# Reading an Aromatic Patch: Antibody Mutations Against the Major Cold Shock Protein

## The chemical problem

The target is the major cold shock protein, a small β-barrel that binds single-stranded nucleic acid. The site considered here crowds aromatic rings onto an open surface and sets lysines and an arginine among them. A binder must cover greasy rings while also coping with positive charge and with exposed backbone that can hydrogen-bond. Which side chains suit which part of such a surface?

All structures and outcomes below are computed; none has been measured.

The binder is an antibody Fv, a VH paired with a VL. Residues are numbered sequentially along each chain, not by an antibody scheme.

Target sequence: MANGTVKWFNATKGFGFITSEDGQDLFAHFSSIQSDGFKSLDEDQKVEFDVEVGQRGPQAVNIRKA

Starting design: VH: QVQLQESGPGLVKPSETLSLTCTVSGGSISIRNYDWGWIRQPPGKGLEWIGSIDYNGETDYNPSLKSRVTISVDTSKNQFSLKMNSMTAADTAVYYCARMLFEEEIEDDIYVEEFTDYWGQGTLVTVSS VL: QSALTQPPSVSGAPGQRVAISCTGSSAMLQYKMPKHWYQQLPRTAPKLLIYGDTKRASGVPDRFSGSQSGTSASLVITGLQPEDEADYFCQSFEPLRLRLVFGTGTKVTVL

Modelled complex:
């Protein structure tokens, strides 16, 4: 479980990046957002997440708004 | 066959606003997966993406220009437009309108591609007293 | 900042092979962002040549090819012809800044 802040997220394109507290930038896809409604994030939103390494790099998964 | 044509003034005074329009023919501007963008090229120099607008009307702008750029769409005229405030001599360039194809494919990994498949002919904008 | 670096020029005689490198940012490398290539003939608009690293746009001769290896992508022109004298730009998506980035451009001269 890691903590970070949304760097940017484009709701139409369905992806963005999160910066973890330790300064790592992580890809975030809308399908990894844990939400009851529309799966989107806002710039500077605080989030909790797990880190996985995909074929194309590190990703944030199980993303929850904090 | 989709065609893009820029229109607008070729001369702009310093500190004034540039206004350009791109007319799209041979296809609809309201198609999913296409972004409609502006790219500029100073004489003898490289290409700089200015920004784009998608079928939902959402805009993305080059961070270096964002404070003075607005891109908009008029679906009834099949056109999109660029306004750029506070023009300076450094903004003298050929301005291209463009259709950009966006693809995002991988659900659990990143794959994003966006590239320009159609370019307008370009219009030279000179910023001079 | 622009993160796509190309050599400023390359040259070759007719019939020869030339290659143009395009070196991206660490983020583009990490996320394996695809590179696209454009040809700009003198006093004309750019034209798409290659997209998705390797795929030729419609009507592009097979003497144009693209590849990606490690830290950079390449555009290769075989059987160089006088009409290939142009500027060539690579382009990619910069993941950390949500923007399209064009390379610095390469002038191909046919000797």
């Amino acid at each position: 479980m890691a903590n970070g802040t949304v760097k940017w997220f484009n709701a139409t394109k369905g992806f963005g990046f999160i910066t973890s507290e330790d300064g790592q930038d992580l890809f975030a896809h809308f399908s990894s957002i844990q939400s009851d409604g529309f799966k989107s994030l806002d710039e500077d939103q605080k989030v909790e997440f797990d880190v996985e390494v995909g074929q194309r790099g590190p990703q944030a998964v199980n993303i929850r708004k904090a | 066959q989709v065609q893009l044509q820029e229109s607008g003034p070729g001369l702009v005074k310093p500190s004034e606003t540039l206004s350009l329009t791109c007319t799209v023919s041979g296809g609809s501007i309201s198609i999913r997966n296409y972004d409609w963008g502006w790219i500029r090229q100073p004489p003898g120099k490289g290409l700089e993406w200015i920004g784009s607008i998608d079928y939902n009307g959402e805009t993305d702008y080059n961070p270096s220009l964002k404070s003075r750029v607005t891109i908009s769409v008029d679906t009834s005229k099949n056109q999109f437009s660029l306004k750029m405030n506070s023009m300076t001599a450094a903004d003298t360039a050929v301005y291209y309108c463009a259709r950009m194809l966006f693809e995002e494919e991988i659900e659990d990994d990143i794959y994003v591609e966006e590239f320009t498949d159609y370019w307008g002919q370009g219009t030279l904008v000179t910023v001079s007293s | 900042q622009s993160a796509l670096t190309q050599p400023p020029s390359v040259s070759g005689a007719p019939g020869q092979r030339v290659a143009i490198s395009c070196t991206g940012s660490s983020a583009m490398l990490q996320y394996k962002m695809p590179k696209h290539w454009y040809q700009q003939l003198p006093r004309t608009a750019p034209k798409l040549l290659i997209y998705g690293d390797t795929k030729r746009a419609s009507g592009v001769p097979d003497r144009f090819s693209g590849s990606q290896s490690g830290t950079s992508a390449s555009l290769v022109i075989t059987g160089l012809q006088p009409e290939d004298e142009a500027d060539y730009f690579c382009q990619s998506f910069e993941p950390l800044r949500l923007r399209l980035v064009f390379g610095t451009g390469t002038k191909v001269t046919v000797l």

In the starting model, VH D35 and D60 form salt bridges with target K13, and VH F102 lies over target K13 and F15. On the other side, VL Y31 sits among target F17, F27, G57 and P58, while VL F93, P95, L96 and L98 line the strands around target W8, F15 and F17. Each design below modifies the incumbent, the best design so far.

## VH D54Y + VL Y31D + VL R97P

Placing Y54 in CDR-H2, D31 in CDR-L1 and P97 in CDR-L3 leaves predicted affinity about the same, so the incumbent stays. Y54 keeps the contact with target T12 that D54 had. D31 loses everything Y31 did: its ring contacts and its side-chain hydrogen bonds to the backbone of target D25, F27 and P58. R97 had only marginal contact with target W8, and P97 has none. Elsewhere, VL D53 gains a salt bridge with target R56, which may offset part of the loss.

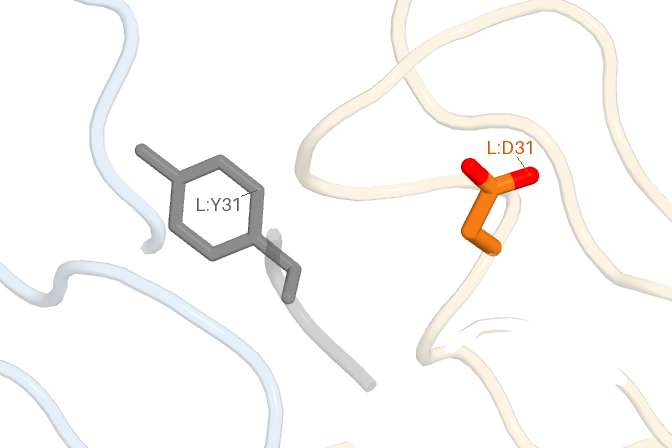
VL Y31D, with the old side chain in gray and the new one in orange, the old binder laid onto the new pose; target residues would be blue, but none is close enough to be drawn. Each close-up shows one of several predicted models, with close polar atoms joined by dashes; the text follows the consensus of the predictions, so the two can differ.

## VH N56R + VH V112I

With R56 in CDR-H2 and I112 in CDR-H3, the modelled interface neither improves nor deteriorates appreciably. The incumbent is kept. N56 grazes target T12, and R56 loses even that, while nearby VH E58 drops its hydrogen bond to T12. I112 stays on target F15 and also reaches F27. The larger aliphatic side chain probably covers a little more aromatic surface, roughly balancing the loss.

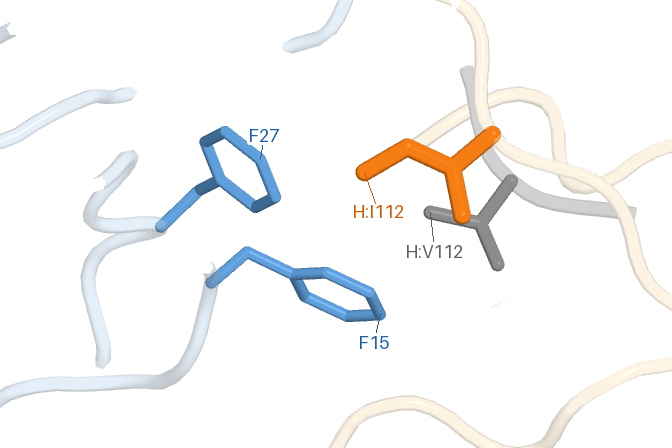
VH V112I beside target F15 and F27.

## VH D54G + VH F102G + VL Y31Q

This trio, in CDR-H2, CDR-H3 and CDR-L1, is predicted to destabilize the complex, and the incumbent survives. The model gives no reliable placement for the new side chains, so only the old contacts can guide us. D54 touches target T12, F102 covers K13 and F15, and Y31 sits against F17, F27, G57 and P58. Glycine has no side chain with which to replace the ring of F102, a likely part of the cost, though the three mutations cannot be separated.

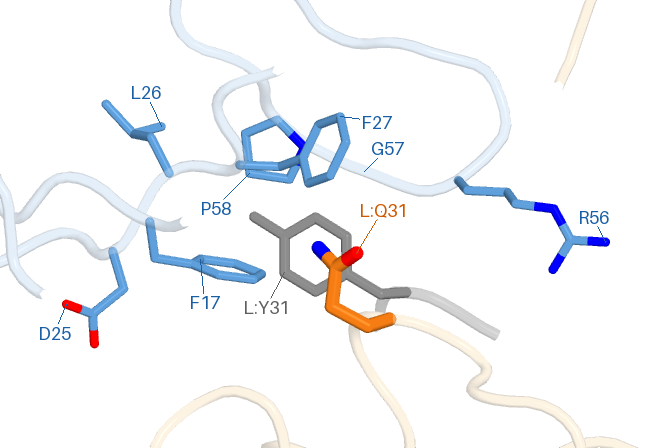
VL Y31Q, the variant laid onto the earlier design's pose, near target F17, D25, L26, F27, R56, G57 and P58.

## VH D54T + VH I110M + VL F93Y

Predicted affinity decreases when T54 (CDR-H2), M110 (CDR-H3) and Y93 (CDR-L3) are combined, so none is carried forward. In the incumbent, D54 meets target T12. I110 lies against F27 and R56, with a backbone hydrogen bond to R56, and F93 covers W8 and F15. The new contacts are too uncertain to read, and nothing here shows which substitution does the harm.

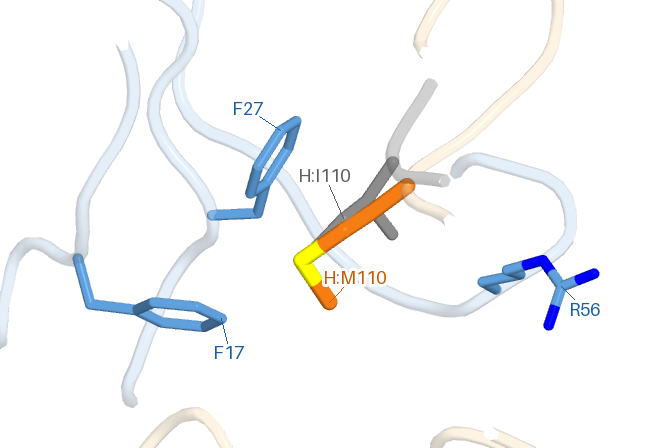
VH I110M near target F17, F27 and R56.

## VL Y31Q + VL F93K

Two light-chain rings are replaced here, one in CDR-L1 and one in CDR-L3, and the modelled interface deteriorates. The incumbent remains. Y31 gives up its place among target F17, F27, G57 and P58, and F93 its place on W8 and F15. No trustworthy pose shows where Q31 and K93 go. A plausible inference is that a charged lysine is a poor substitute for a phenyl ring facing target aromatics.

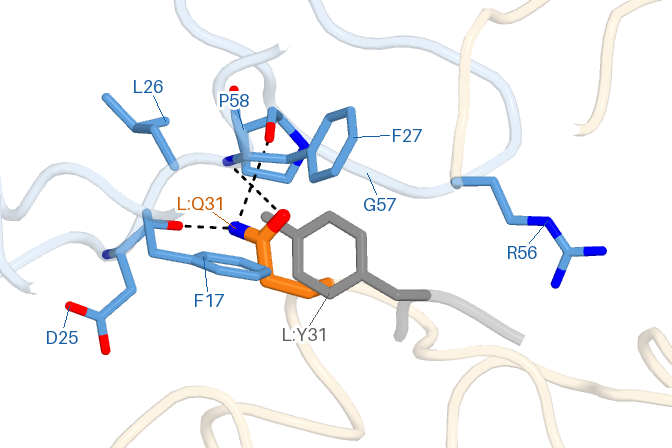
VL Y31Q near target F17, D25, L26, F27, R56, G57 and P58.

## VL F93Y + VL P95Y

Two tyrosines in CDR-L3 leave the predicted affinity essentially where it was, and the incumbent is retained. Y93 loses the contacts F93 made with target W8 and F15. Y95 gives up proline's backbone hydrogen bond to W8 but spreads over F15, F17 and F27. VH D60 also loses its salt bridge with K13. The broad new ring at 95 may compensate for what goes missing elsewhere.

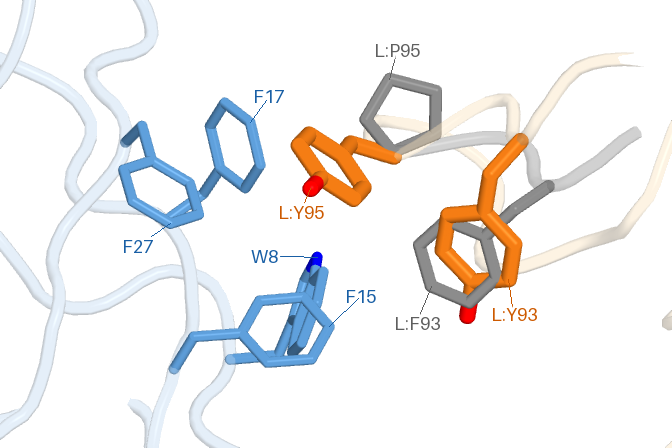
VL P95Y and F93Y beside target W8, F15, F17 and F27.

## VH F102R + VH I106T + VL F93T

Changing two CDR-H3 residues and one in CDR-L3 is predicted to destabilize the complex, leaving the incumbent in place. F102 covers target K13 and F15, F93 covers W8 and F15, and I106 makes only slight contact with H29 and R56. The replacements have no dependable pose. R102 would bring positive charge toward K13, which is also positive, so repulsion is a reasonable suspicion, not a proven cause.

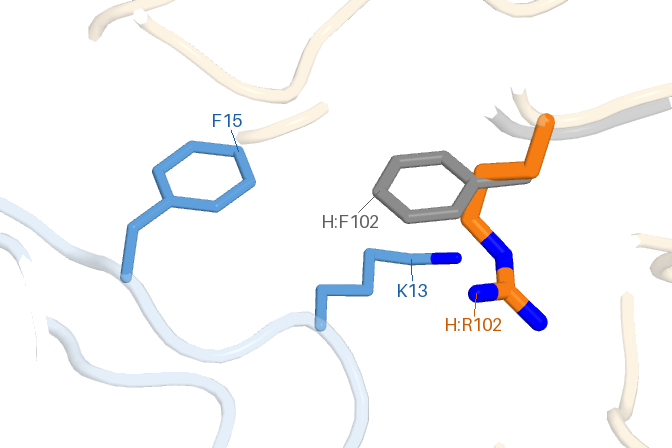
VH F102R near target K13 and F15.

## VL Y31F + VL P34V

With F31 and V34, both in CDR-L1, predicted affinity increases by a large margin, and this design becomes the new incumbent. F31 stays against target F17, G57 and P58 but gives up tyrosine's contact with F27 and its side-chain hydrogen bonds. V34 just reaches R56, where P34 had no steady contact. Elsewhere, VH I110 now meets H29 and makes a backbone hydrogen bond to Q59, while VH D60 loses its salt bridge with K13. The less polar phenyl ring may suit this greasy spot better, but V34 arrives with it and could share the credit.

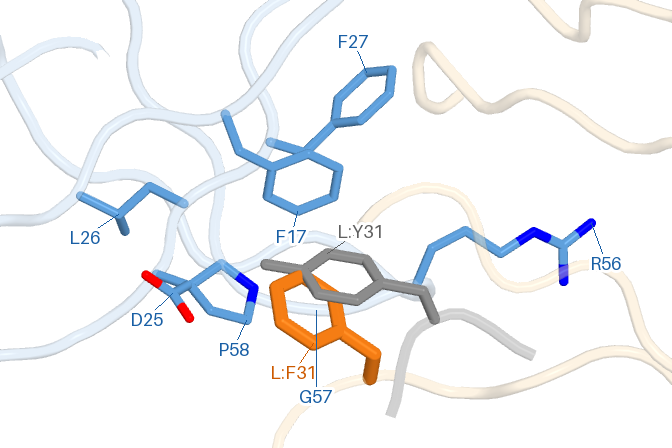
VL Y31F near target F17, D25, L26, F27, R56, G57 and P58.

## VH D35T + VH Y111L + VL V34Q

This design, altered in CDR-H1, CDR-H3 and CDR-L1, fares far worse: predicted affinity drops sharply, and the incumbent stands. T35 swaps the salt bridge with target K13 for contact with T12. L111 leaves R56's side chain for F15 and H29, though its backbone hydrogen-bonds to R56, and Q34 still only grazes R56. The whole pose shifts, and VH F102 comes off F15. Loss of the negative charge facing K13 is one likely contributor among several changes.

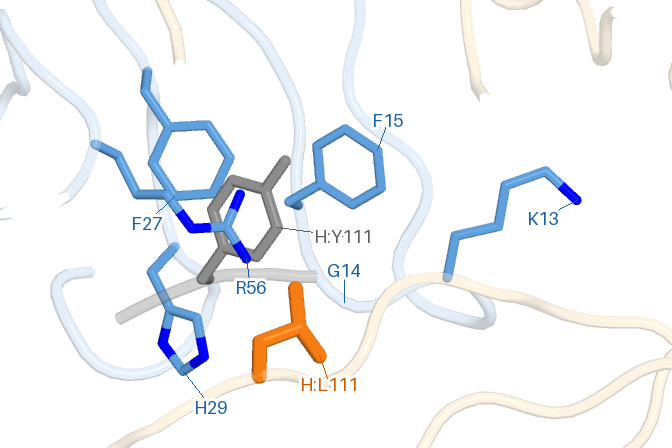
VH Y111L, the old binder laid onto the new pose, near target K13, G14, F15, F27, H29 and R56.

## VH Y55D + VH Y111T

Replacing a tyrosine in CDR-H2 and another in CDR-H3 barely alters the predicted affinity, so the incumbent is unchanged. D55 makes the same slight contact with target T12 as Y55, and T111 still rests on R56. The retained contacts suggest that neither tyrosine ring is essential in this context.

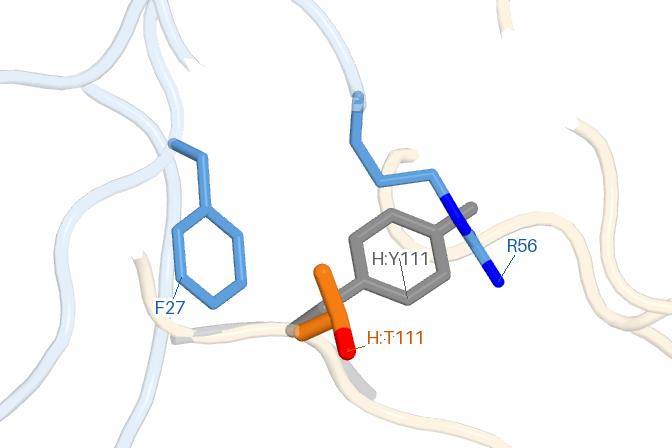
VH Y111T beside target F27 and R56.

## VH F102D + VH I110Q + VL L96M

Together, these CDR-H3 and CDR-L3 mutations are predicted to destabilize the complex strongly, and the incumbent holds. D102 gains a salt bridge with target K13 but loses F102's contact with F15. Q110 leaves H29 and Q59 for a glancing touch on R56. M96 keeps K7, F17 and D25 but loses the backbone hydrogen bond to W8. Charge pairing at 102 apparently does not make up for the combined losses, including the missing ring.

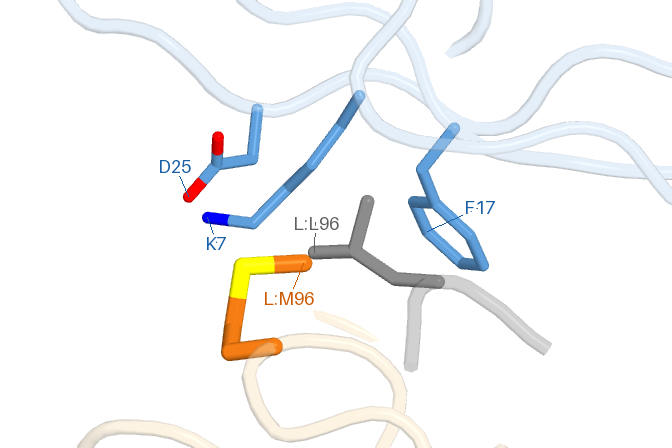
VL L96M, the old binder laid onto the new pose, near target K7, F17 and D25.

## VH D109I + VL P95Y

The modelled interface deteriorates with I109 in CDR-H3 and Y95 in CDR-L3, and neither is kept. D109 touches target G54 and Q55, and its side chain hydrogen-bonds to the backbone of Q55. I109 retains only the contact with Q55. Y95 actually reaches further than P95, adding F27 and R56 to F15 and F17. Isoleucine's side chain cannot form the lost hydrogen bond, which may outweigh the extra ring contact.

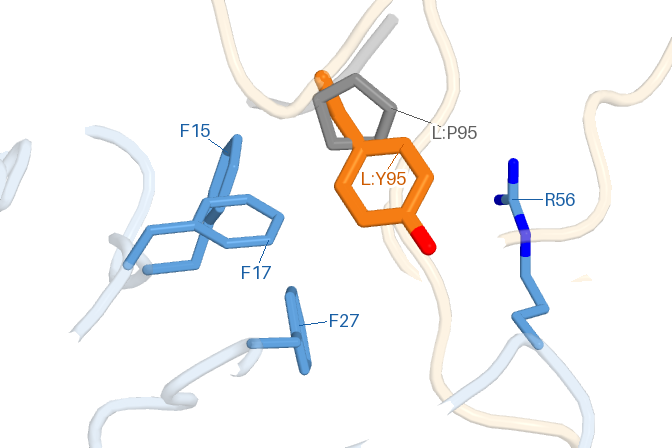
VL P95Y near target F15, F17, F27 and R56.

## VL P95I + VL L96F + VL L98F

Three bulkier side chains in CDR-L3 bring a lower predicted affinity, and the incumbent stays. I95 keeps target F17 but loses F15. F96 preserves all of L96's contacts with K7, F17 and D25, plus the backbone hydrogen bond to W8. F98 remains on W8 and F15 and adds K13. These contacts do not explain the decline well; crowding is possible, but the model does not establish it.

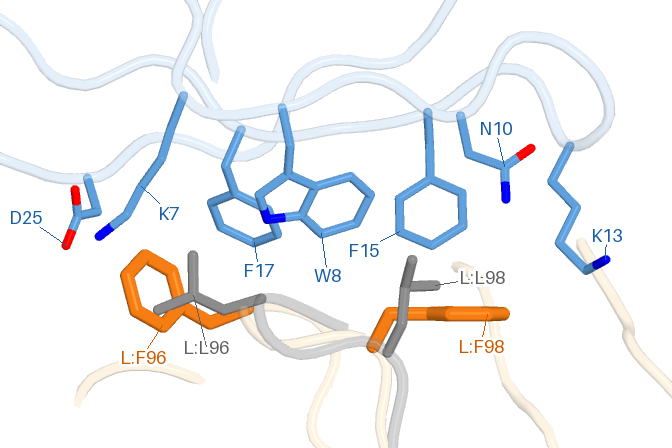
VL L96F and L98F near target K7, W8, N10, K13, F15, F17 and D25.

## VH Y111V + VL L96S

Smaller side chains in CDR-H3 and CDR-L3 are predicted to destabilize the complex, so the incumbent carries on. V111 still lies against target R56. S96 keeps only F17, losing K7, D25 and the backbone hydrogen bond to W8, while VL F31 comes away from P58. Serine is probably too small and polar to cover the surface that leucine does.

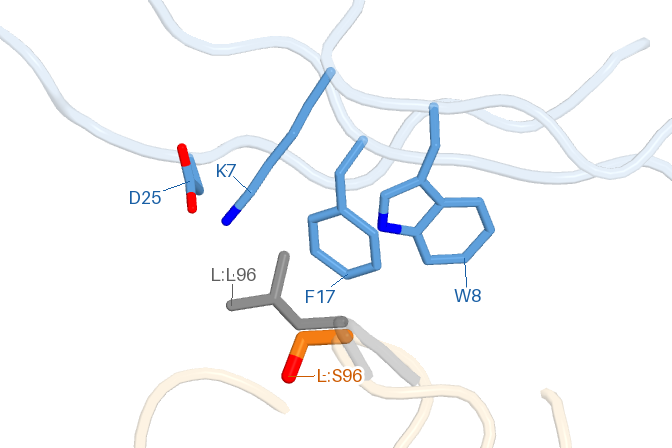
VL L96S near target K7, W8, F17 and D25.

## VH I110V + VL P95A + VL L96F

Predicted affinity increases with V110 in CDR-H3 and A95 and F96 in CDR-L3, and the design replaces the incumbent. Every direct contact survives: V110 on target H29 with its backbone hydrogen bond to Q59, A95 on F15 and F17, and F96 on K7, F17 and D25 with its backbone hydrogen bond to W8. VH Y55 also settles more firmly on T12. Trimming positions 110 and 95 may make room for the larger F96, but the gain cannot be assigned to any one mutation.

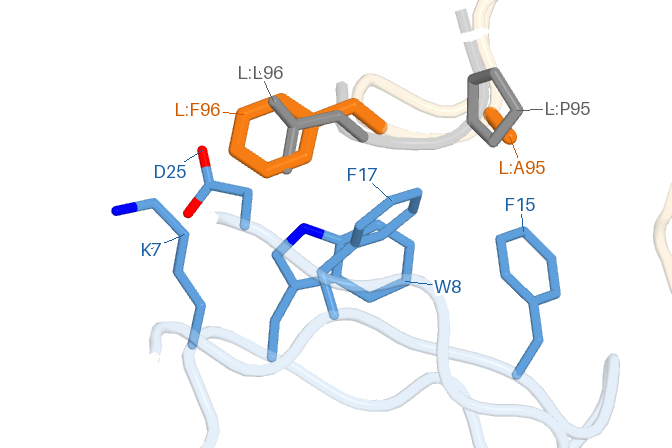
VL L96F and P95A near target K7, W8, F15, F17 and D25.

## The final design

The last incumbent is the best design overall. It carries VH I110V and VL Y31F, P34V, P95A and L96F, and its predicted affinity is far better than that of the start. Confidence in the modelled interface is moderate.

Final design: VH: QVQLQESGPGLVKPSETLSLTCTVSGGSISIRNYDWGWIRQPPGKGLEWIGSIDYNGETDYNPSLKSRVTISVDTSKNQFSLKMNSMTAADTAVYYCARMLFEEEIEDDVYVEEFTDYWGQGTLVTVSS VL: QSALTQPPSVSGAPGQRVAISCTGSSAMLQFKMVKHWYQQLPRTAPKLLIYGDTKRASGVPDRFSGSQSGTSASLVITGLQPEDEADYFCQSFEAFRLRLVFGTGTKVTVL

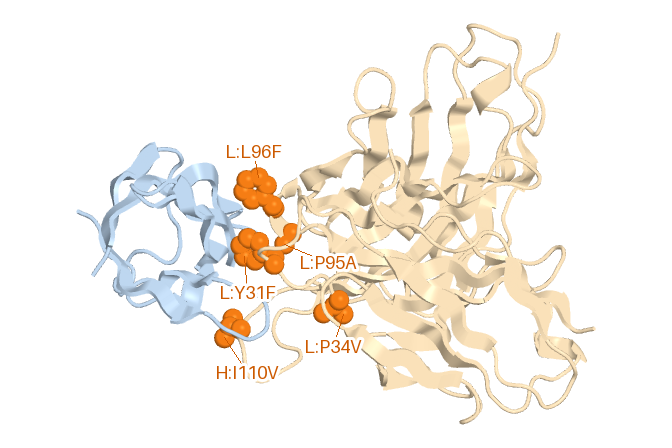
The whole final complex, with the target in pale blue, the binder in pale orange and the side chains that differ from the start as orange spheres.

## What this target wants from a binder

No mutation was tested alone, so these are leanings, not rules.

For the target's aromatic strands, the predictions favor hydrophobic side chains of well-chosen size. At VL 31, phenylalanine belongs to the largest gain; glutamine appears only in weaker designs, yet aspartate once broke even. VL 96 favors leucine or phenylalanine over serine or methionine, although phenylalanine there also appeared in a losing set. VL 95 seems to prefer something compact such as alanine: isoleucine accompanied a loss, and tyrosine gave one tie and one loss. Phenylalanine remains the safest choice at VL 93, where lysine and threonine joined losing sets and tyrosine had mixed results.

On the heavy chain, keep phenylalanine at 102, over target K13 and F15; glycine, arginine and aspartate all came with losses. Valine or isoleucine suits 110, whereas methionine and glutamine did not prosper. Aspartate is favored at 35, facing K13, and at 109, beside the G54–Q55 loop. VH 55, 56 and 112 each tolerated the one change tried, while 54 and 111 gave mixed results.

Avoid, above all, trading a ring that covers target aromatics for a charged or small polar side chain, and do not assume that one new salt bridge will repay the loss.